User: Which surface of this DUF4440 domain-containing protein does the nanobody cover?

Target: MNHSLEEIVHAEKQFQQAMVNNDVQALARLIHDDLVFIDVEGNVQGKRDDIESHASGAVVQTAVEFVEEPVMQLYGESAIVAVKAHVKVRLQGKPLEAFCRYLRVWLFQDERWQIISGTVRIIS

Starting nanobody: EVQLVESGGGVVQPGRSLRLSCAASGFTLSDYNMHWVRQAPGKGLEWIGNILKDGGTQYNPSLKSLVTISRDDSTNTLYLQMNSLRAEDTAIYYCARSARGGGGAGGPFNFDYWGKGTLVTVSS

The two are predicted to dock like this:
Amino acid sequence: MNHSLEEIVHAEKQFQQAMVNNDVQALARLIHDDLVFIDVEGNVQGKRDDIESHASGAVVQTAVEFVEEPVMQLYGESAIVAVKAHVKVRLQGKPLEAFCRYLRVWLFQDERWQIISGTVRIIS
Amino acid sequence: EVQLVESGGGVVQPGRSLRLSCAASGFTLSDYNMHWVRQAPGKGLEWIGNILKDGGTQYNPSLKSLVTISRDDSTNTLYLQMNSLRAEDTAIYYCARSARGGGGAGGPFNFDYWGKGTLVTVSS
């Protein structure tokens, strides 16, 4: 299977756009049904938990900006991405921002890239 | 019904220490992950740290050596201890309650209630 890093760059950009636009349908296509995500508080979350936080309007992302070149590695049908991002959100009307480091695992399945796992850490 | 009231702010000299309090009513603090955030004049909110339901704490790495978060379950009160205060620590300090389910894959925070804040001014 011949995948390129440019495919992952594109998938990451689609994910950023979906988050900033609060595009729940795009998020549902980009996130694998079997998602295992560990949030900043150490909770294990699935796809349903993630989608519901966006669908409810509890989390309104206003910006997600990479602040360094991401690390990207391809392994057959999988990709690993590590990236530092400046994240701005609005939570219950209050703006909040943080610098975060994400680890995301992408899986190519059903002729598209989908996030199947990841975690996030706040750095500063 | 749910209330968070911060107190203990005021004017302090650089290098001194200060402890802020957050009195919670309408819920039991130890049933929720709790956070401290701050907003410096003209800036966005900055995450300081949290205390998890099990008592574990996480801190913004840039503040880790300067702050300690604790909780007194008998008085249902959350605390923020700040040491070696600097002029850049001048801010309104807020306590916030994490919504169940965390912040999801795209964002680091999901707070459902916030206090009104308490002002700390660090001035020589």
């Amino acid at each position: 299977m011949n995948h390129s890093l440019e495919e992952i760059v594109h998938a990451e950009k689609q994910f950023q756009q979906a988050m900033v636009n609060n595009d729940v349908q795009a998020l549902a296509r980009l996130i694998h049904d079997d998602l295992v995500f560990i949030d900043v508080e150490g909770n294990v979350q699935g796809k349903r938990d993630d989608i519901e936080s966006h669908a409810s309007g509890a989390v309104v992302q206003t910006a997600v900006e990479f602040v360094e070149e991401p690390v990207m590695q391809l392994y057959g049908e999988s990709a690993i991405v590590a990236v530092k991002a400046h994240v701005k959100v609005r939570l219950q009307g209050k703006p909040l921002e943080a610098f975060c480091r994400y680890l995301r695992v992408w899986l190519f399945q059903d002729e598209r890239w989908q996030i199947i796992s990841g975690t996030v850490r706040i750095i500063s | 019904e749910v209330q968070l009231v911060e107190s203990g702010g005021g004017v302090v000299q650089p290098g001194r220490s200060l402890r802020l309090s957050c009195a919670a009513s309408g819920f039991t603090l130890s049933d929720y992950n709790m956070h401290w955030v701050r907003q410096a004049p003209g800036k966005g909110l900055e995450w300081i740290g949290n205390i998890l339901k099990d008592g574990g704490t996480q801190y913004n790495p840039s503040l880790k050596s300067l702050v300690t978060i604790s909780r007194d379950d008998s008085t249902n009160t959350l605390y923020l201890q700040m040491n070696s205060l600097r002029a850049e620590d001048t801010a309104i300090y807020y306590c916030a309650r994490s919504a169940r389910g965390g912040g999801g894959a795209g964002g680091p925070f999901n707070f459902d209630y916030w206090g009104k804040g308490t002002l700390v001014t660090v001035s020589s």

Model: It covers a stretch of strands with neighboring helices and loops, including the target's acidic Glu41 and hydrophobic Phe37, Leu91 and Ile122. Numbering is sequential along each chain, without an antibody scheme. All structures and effects on binding are computed, so they are plausible estimates rather than measurements. Each candidate is compared with the incumbent, the best design so far.

User: In the binder's CDR3, Phe109 rests against target Leu96, Ala98 and Ile122. What does Phe109Asn do?

Model: It ranks worse, and no reliable pose emerges. A small polar amide is probably a poor match for that hydrophobic patch.

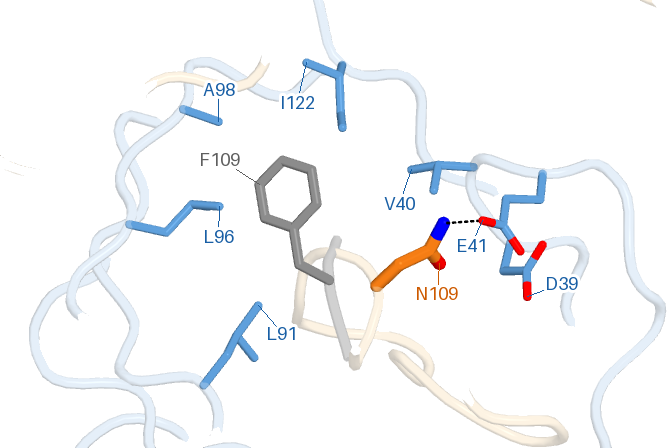
Phe109Asn, with the old side chain gray, the new one orange, and target residues including Leu96, Ala98 and Ile122 blue. Here and below, any dashes link polar atoms that lie close in one sampled model; the text goes by what most predictions agree on, which may be fewer bonds.

User: What about Asp112His? The aspartate only grazes target Gln92.

Model: The change is predicted to be harmless, but is not kept. Histidine also just brushes Gln92, which may explain the tie.

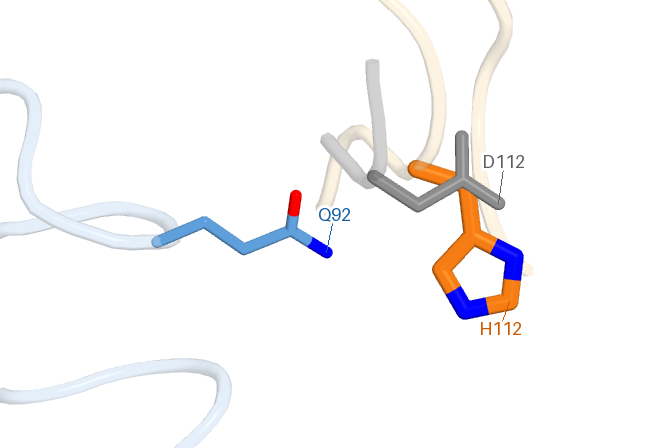
Asp112His beside target Gln92.

User: Binder Ala105 touches target Phe37, and its backbone hydrogen-bonds to Asp50. How does Ala105Tyr fare?

Model: It ranks better and becomes the incumbent. Tyrosine keeps those contacts, adds packing against target Phe15, Leu35, Asp50, Arg104 and Ile115, and hydrogen-bonds to the Ser117 backbone. It seems to fill a largely hydrophobic pocket while finding a partner for its hydroxyl. Nearby, binder Gly106 trades a backbone bond to target Tyr102 for one to His54.

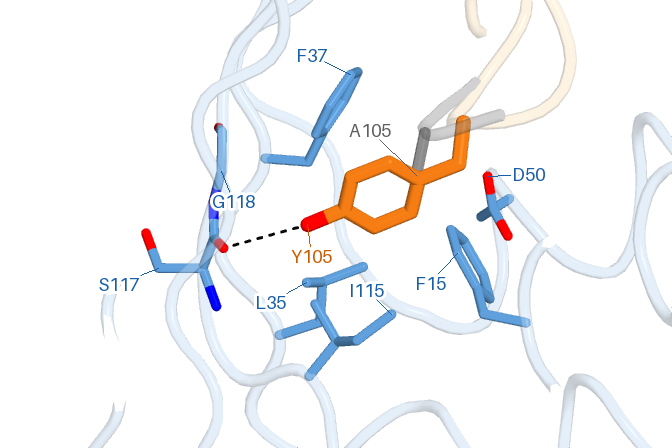
Ala105Tyr with target Phe15, Phe37, Asp50 and Ser117.

User: And Gly107Leu, where glycine skims target Val59, Gln61 and Val89?

Model: It ranks about the same, so glycine stays. Leucine lies against target His54 and Val59, but binder Tyr105 loses packing with target Leu35 and Asp50, and binder Gly106 reverses its trade. Gains and losses may cancel.

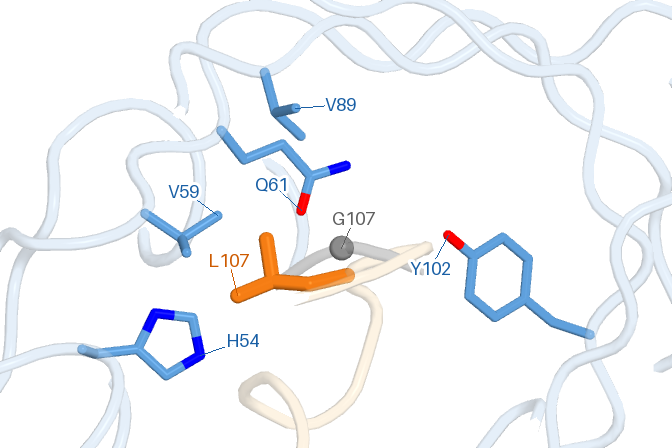
Gly107Leu with target His54, Val59 and Gln61.

User: What does Asp112Phe make of the faint contact with target Gln92?

Model: The calculation strongly disfavors it and cannot place the binder confidently. Since histidine is tolerated, the larger, nonpolar ring is a likelier cause than the lost charge.

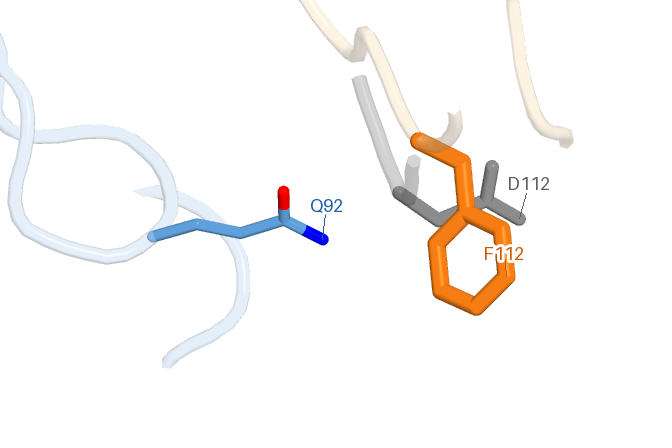
Asp112Phe beside target Gln92.

User: In CDR2, Gln58 hydrogen-bonds to the backbone of target Val40. How about Gln58Asn?

Model: This candidate ranks worse, with an uncertain pose. Asparagine offers the same amide on a chain one carbon shorter, perhaps too short to reach.

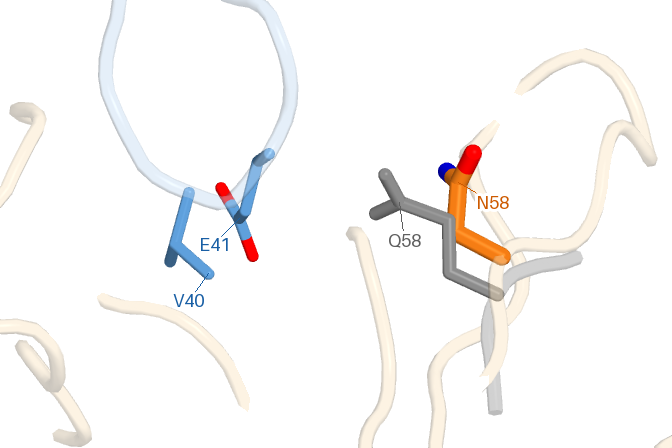
Gln58Asn near target Val40 and Glu41.

User: Consider Ser98Asp/Phe111Ser/Asp112Thr. The serine hydrogen-bonds to target Glu41, the phenylalanine leans on Leu91, and the aspartate grazes Gln92.

Model: Together they rank far worse, leaving no trustworthy pose. The new aspartate could repel target Glu41, and serine would cover Leu91 poorly, but no single change can be blamed.

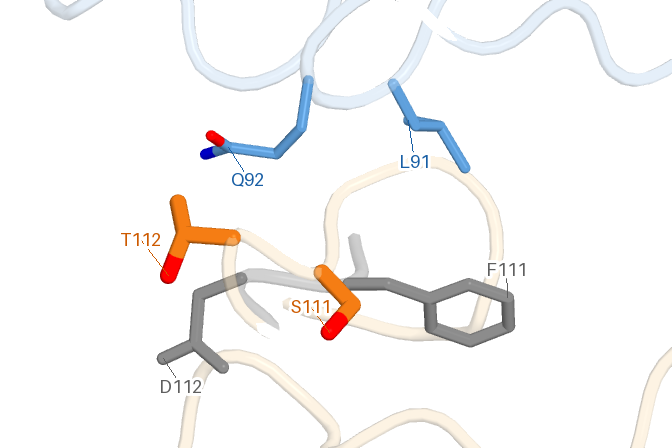
Phe111Ser and Asp112Thr, laid onto the earlier design's pose, near target Leu91 and Gln92.

User: And Asn50Lys/Ser98Asn/Phe111Trp? Binder Asn50 lightly touches target Glu41, while the serine bonds to that glutamate and the phenylalanine meets Leu91.

Model: The combination is predicted to be very harmful, and its placement is unresolved. Lysine might complement the glutamate's charge, but every replacement is larger, so crowding is plausible. Their separate effects are unknown.

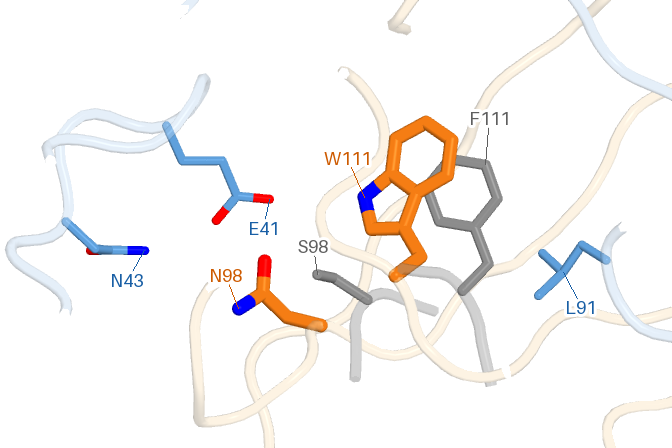
Phe111Trp and Ser98Asn with target Glu41, Asn43 and Leu91.

User: The backbone of binder Gly103 hydrogen-bonds to target Ser53. What happens with Gly103Ile?

Model: The ranking hardly moves, and the incumbent stands. The bond survives, while binder Tyr105 loses touch with target Leu35. The branched side chain apparently finds nothing useful to grip.

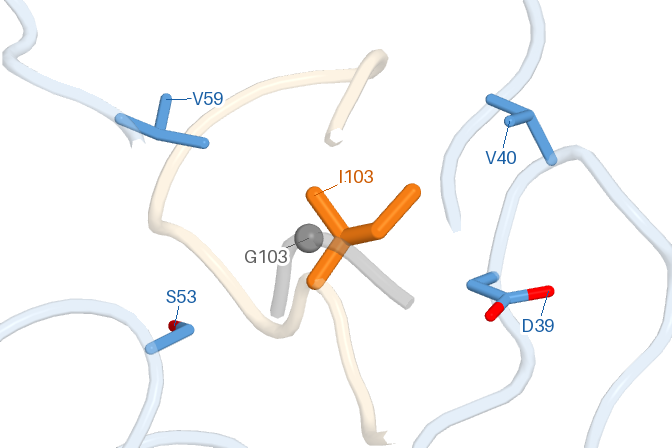
Gly103Ile near target Asp39, Ser53 and Val59.

User: What about Pro108Tyr? Proline sits against target Cys100 and Ile122.

Model: It is neither favored nor disfavored, so proline stays. Tyrosine keeps target Cys100 and exchanges Ile122 for Val89, while binder Asn33 loses its hydrogen bond to target Glu41, possibly offsetting any gain.

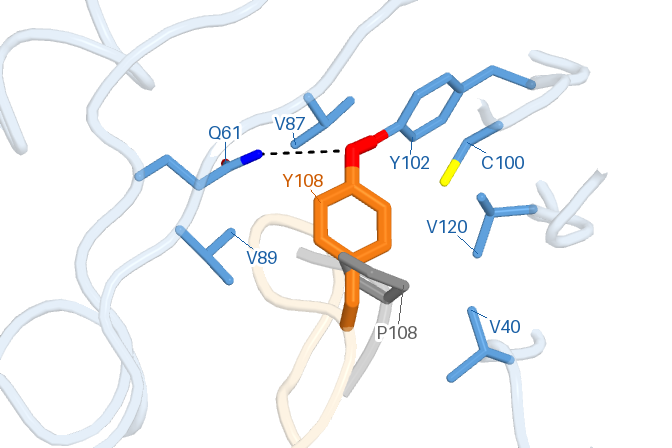
Pro108Tyr with target Val89 and Cys100.

User: Binder Asn110 lies against target Val59. How does Asn110Ala do?

Model: It ranks worse. Alanine only brushes target Val59 and Leu91, suggesting that a methyl group is too short to maintain the packing.

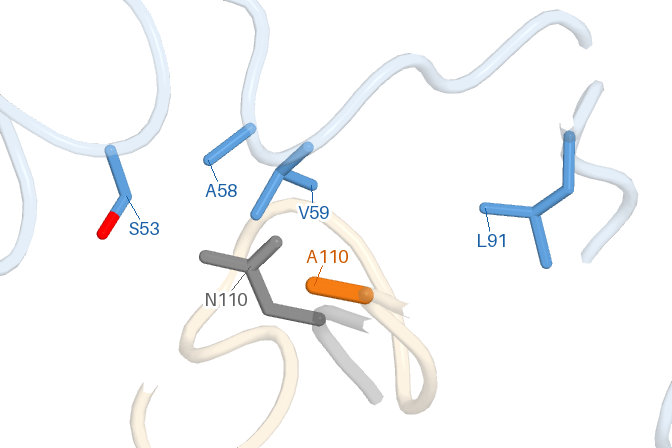
Asn110Ala near target Val59 and Leu91.

User: And Pro108Leu, replacing the proline against target Cys100 and Ile122?

Model: It ranks far better and joins Tyr105 in the incumbent. Leucine contacts target Val89 and Cys100, and binder Phe109 gains target Leu91, although binder Asn33 and Tyr105 lose some packing. A flexible aliphatic chain may fit these strands better than either ring. Tyrosine reaches the same partners, however, so contacts alone do not explain the size of the gain.

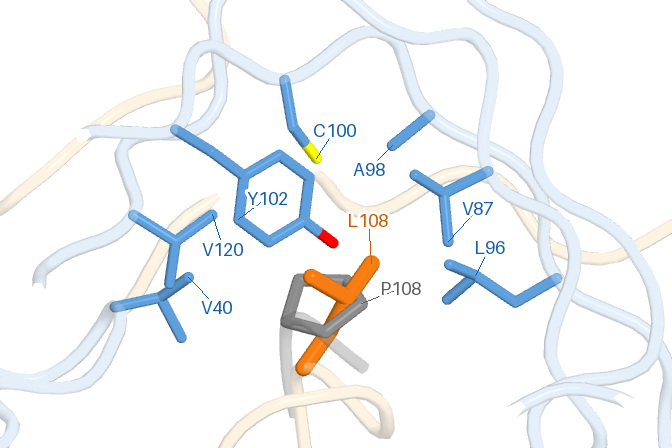
Pro108Leu with target Val87, Cys100 and Val120.

User: Consider Tyr105Trp/Gly107Tyr/Phe109Met. On the target, the tyrosine now touches Phe15, Phe37, Tyr102 and Arg104; the glycine skims Val59, Val89 and Leu91; and the phenylalanine meets Val40, Leu91 and Ile122.

Model: The calculation disfavors this candidate. Tryptophan adds target Ile115, Ser117 and Gly118, and the new tyrosine hydrogen-bonds to His54. But methionine makes only glancing contacts, and binder Leu108 loses target Val89. Those losses may outweigh the additions, though no change is isolated.

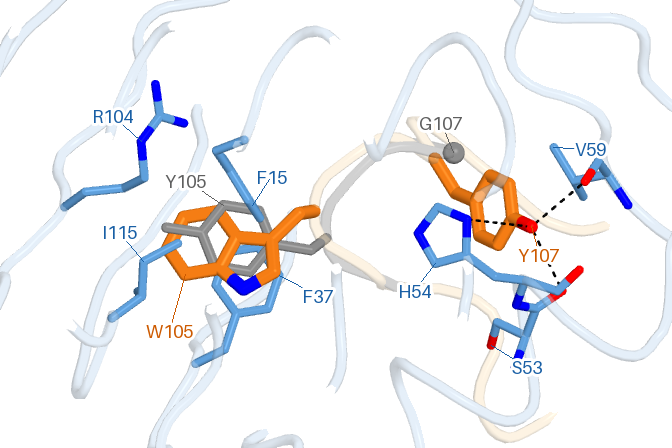
Tyr105Trp and Gly107Tyr with target Phe15, Phe37 and His54.

User: What about Gly103Ala? That glycine now grazes target Asp39, Gln45 and Val59.

Model: It ranks level with the incumbent and is not adopted. Alanine merely skims target Gln45, Ser53 and Val59. Binder Gly106 gains backbone bonds to target His54 and Gln61, without evident benefit.

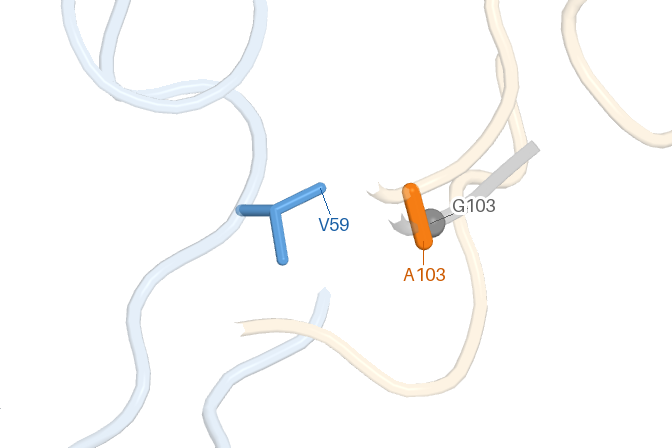
Gly103Ala beside target Val59.

User: And Gly104Leu/Tyr105Glu/Gly107Tyr? The first glycine brushes target Phe37 and Asp50, the tyrosine fills the Phe15 pocket, and the other glycine skims Val59.

Model: This set is predicted to be harmful. Leucine reaches target Phe15, Ile31, Leu35, Phe37 and Ile115, glutamate touches only Phe15 and Met19, and the new tyrosine meets Val59. Binder Leu108 and Phe109 both lose packing. A charge in hydrophobic surroundings or a shifted loop could be responsible.

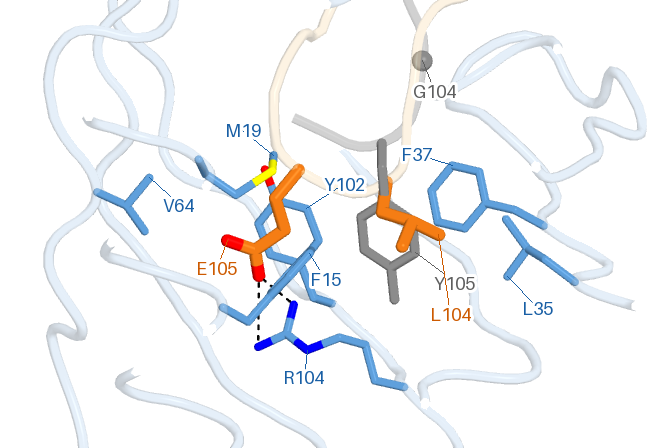
Tyr105Glu and Gly104Leu with target Phe15, Met19 and Phe37.

User: Binder Arg100 has no consistent target contact. What does Arg100Lys do?

Model: It is predicted to be harmless, and arginine stays. Lysine keeps the charge and likewise finds no steady partner, so probably little changes.

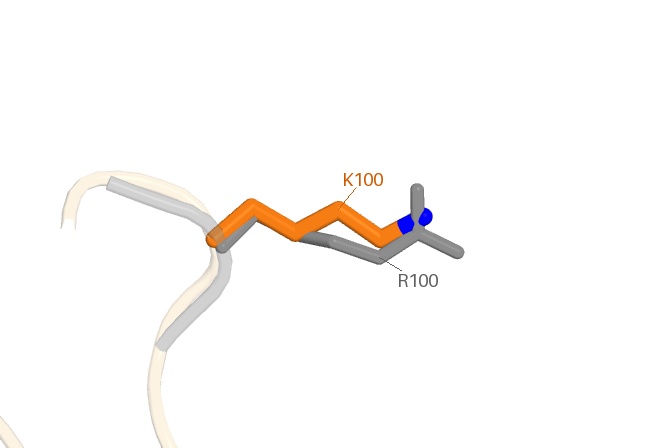
Arg100Lys, with no target residue close enough to draw.

User: How about Gly101Lys/Gly103Ala/Gly107Leu? Binder Gly101 bonds through its backbone to target Gln45, and the other glycines make faint contacts, both including target Val59.

Model: It ranks better and becomes the incumbent. Lysine keeps the backbone bond to target Gln45, alanine adds another, and leucine settles against Ser53, His54, Val59, Val60 and Gln61. Binder Tyr105 gains a backbone bond to target His54. The alanine and leucine changes are each neutral alone in earlier candidates, and lysine is untested alone, so cooperation is possible but unproven.

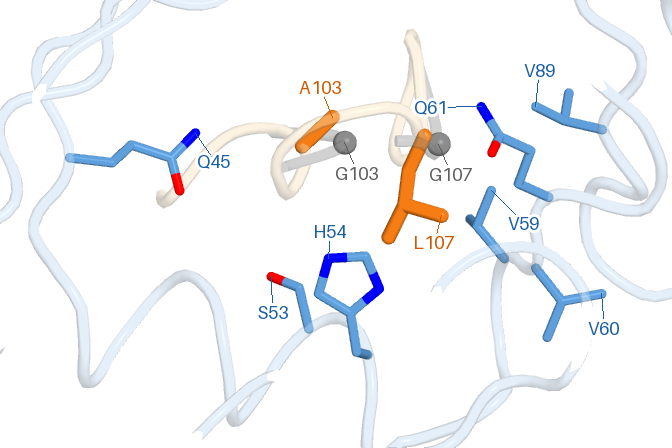
Gly107Leu and Gly103Ala with target Gln45, His54 and Val59.

User: Which design is best overall?

Model: The one carrying Gly101Lys/Gly103Ala/Ala105Tyr/Gly107Leu/Pro108Leu. It ranks far better than the start, and its interface is confidently predicted.

Final nanobody: EVQLVESGGGVVQPGRSLRLSCAASGFTLSDYNMHWVRQAPGKGLEWIGNILKDGGTQYNPSLKSLVTISRDDSTNTLYLQMNSLRAEDTAIYYCARSARKGAGYGLLFNFDYWGKGTLVTVSS

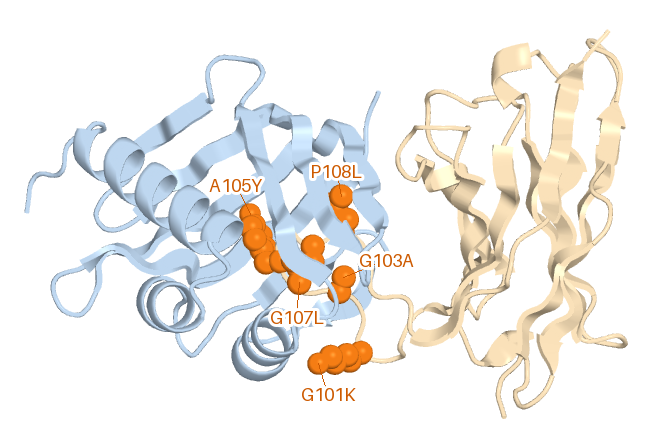
The final complex, with the target pale blue, the binder pale orange, and side chains that differ from the start as orange spheres.

User: What does this target want from a binder?

Model: The predictions favor well-fitted hydrophobic side chains in CDR3: tyrosine at 105 in the pocket of target Phe15 and Phe37, leucine at 108 against target Val89 and Cys100, and phenylalanines at 109 and 111 around target Leu91. Leucine at 107 is favored in company with binder Lys101 and Ala103.

They also favor keeping binder Gln58 long enough to reach the target's Val40 backbone, and binder Asn110 against target Val59. The binder's polar Asn33, His35 and Ser98 hydrogen-bond to target Glu41, though none is changed alone.

The substitutions to avoid are a small polar residue at binder position 109, shorter side chains at 58 or 110, and phenylalanine at 112. Replacing binder Ser98 and Phe111, or putting glutamate at 105, is also disfavored, but that evidence comes only from combined changes.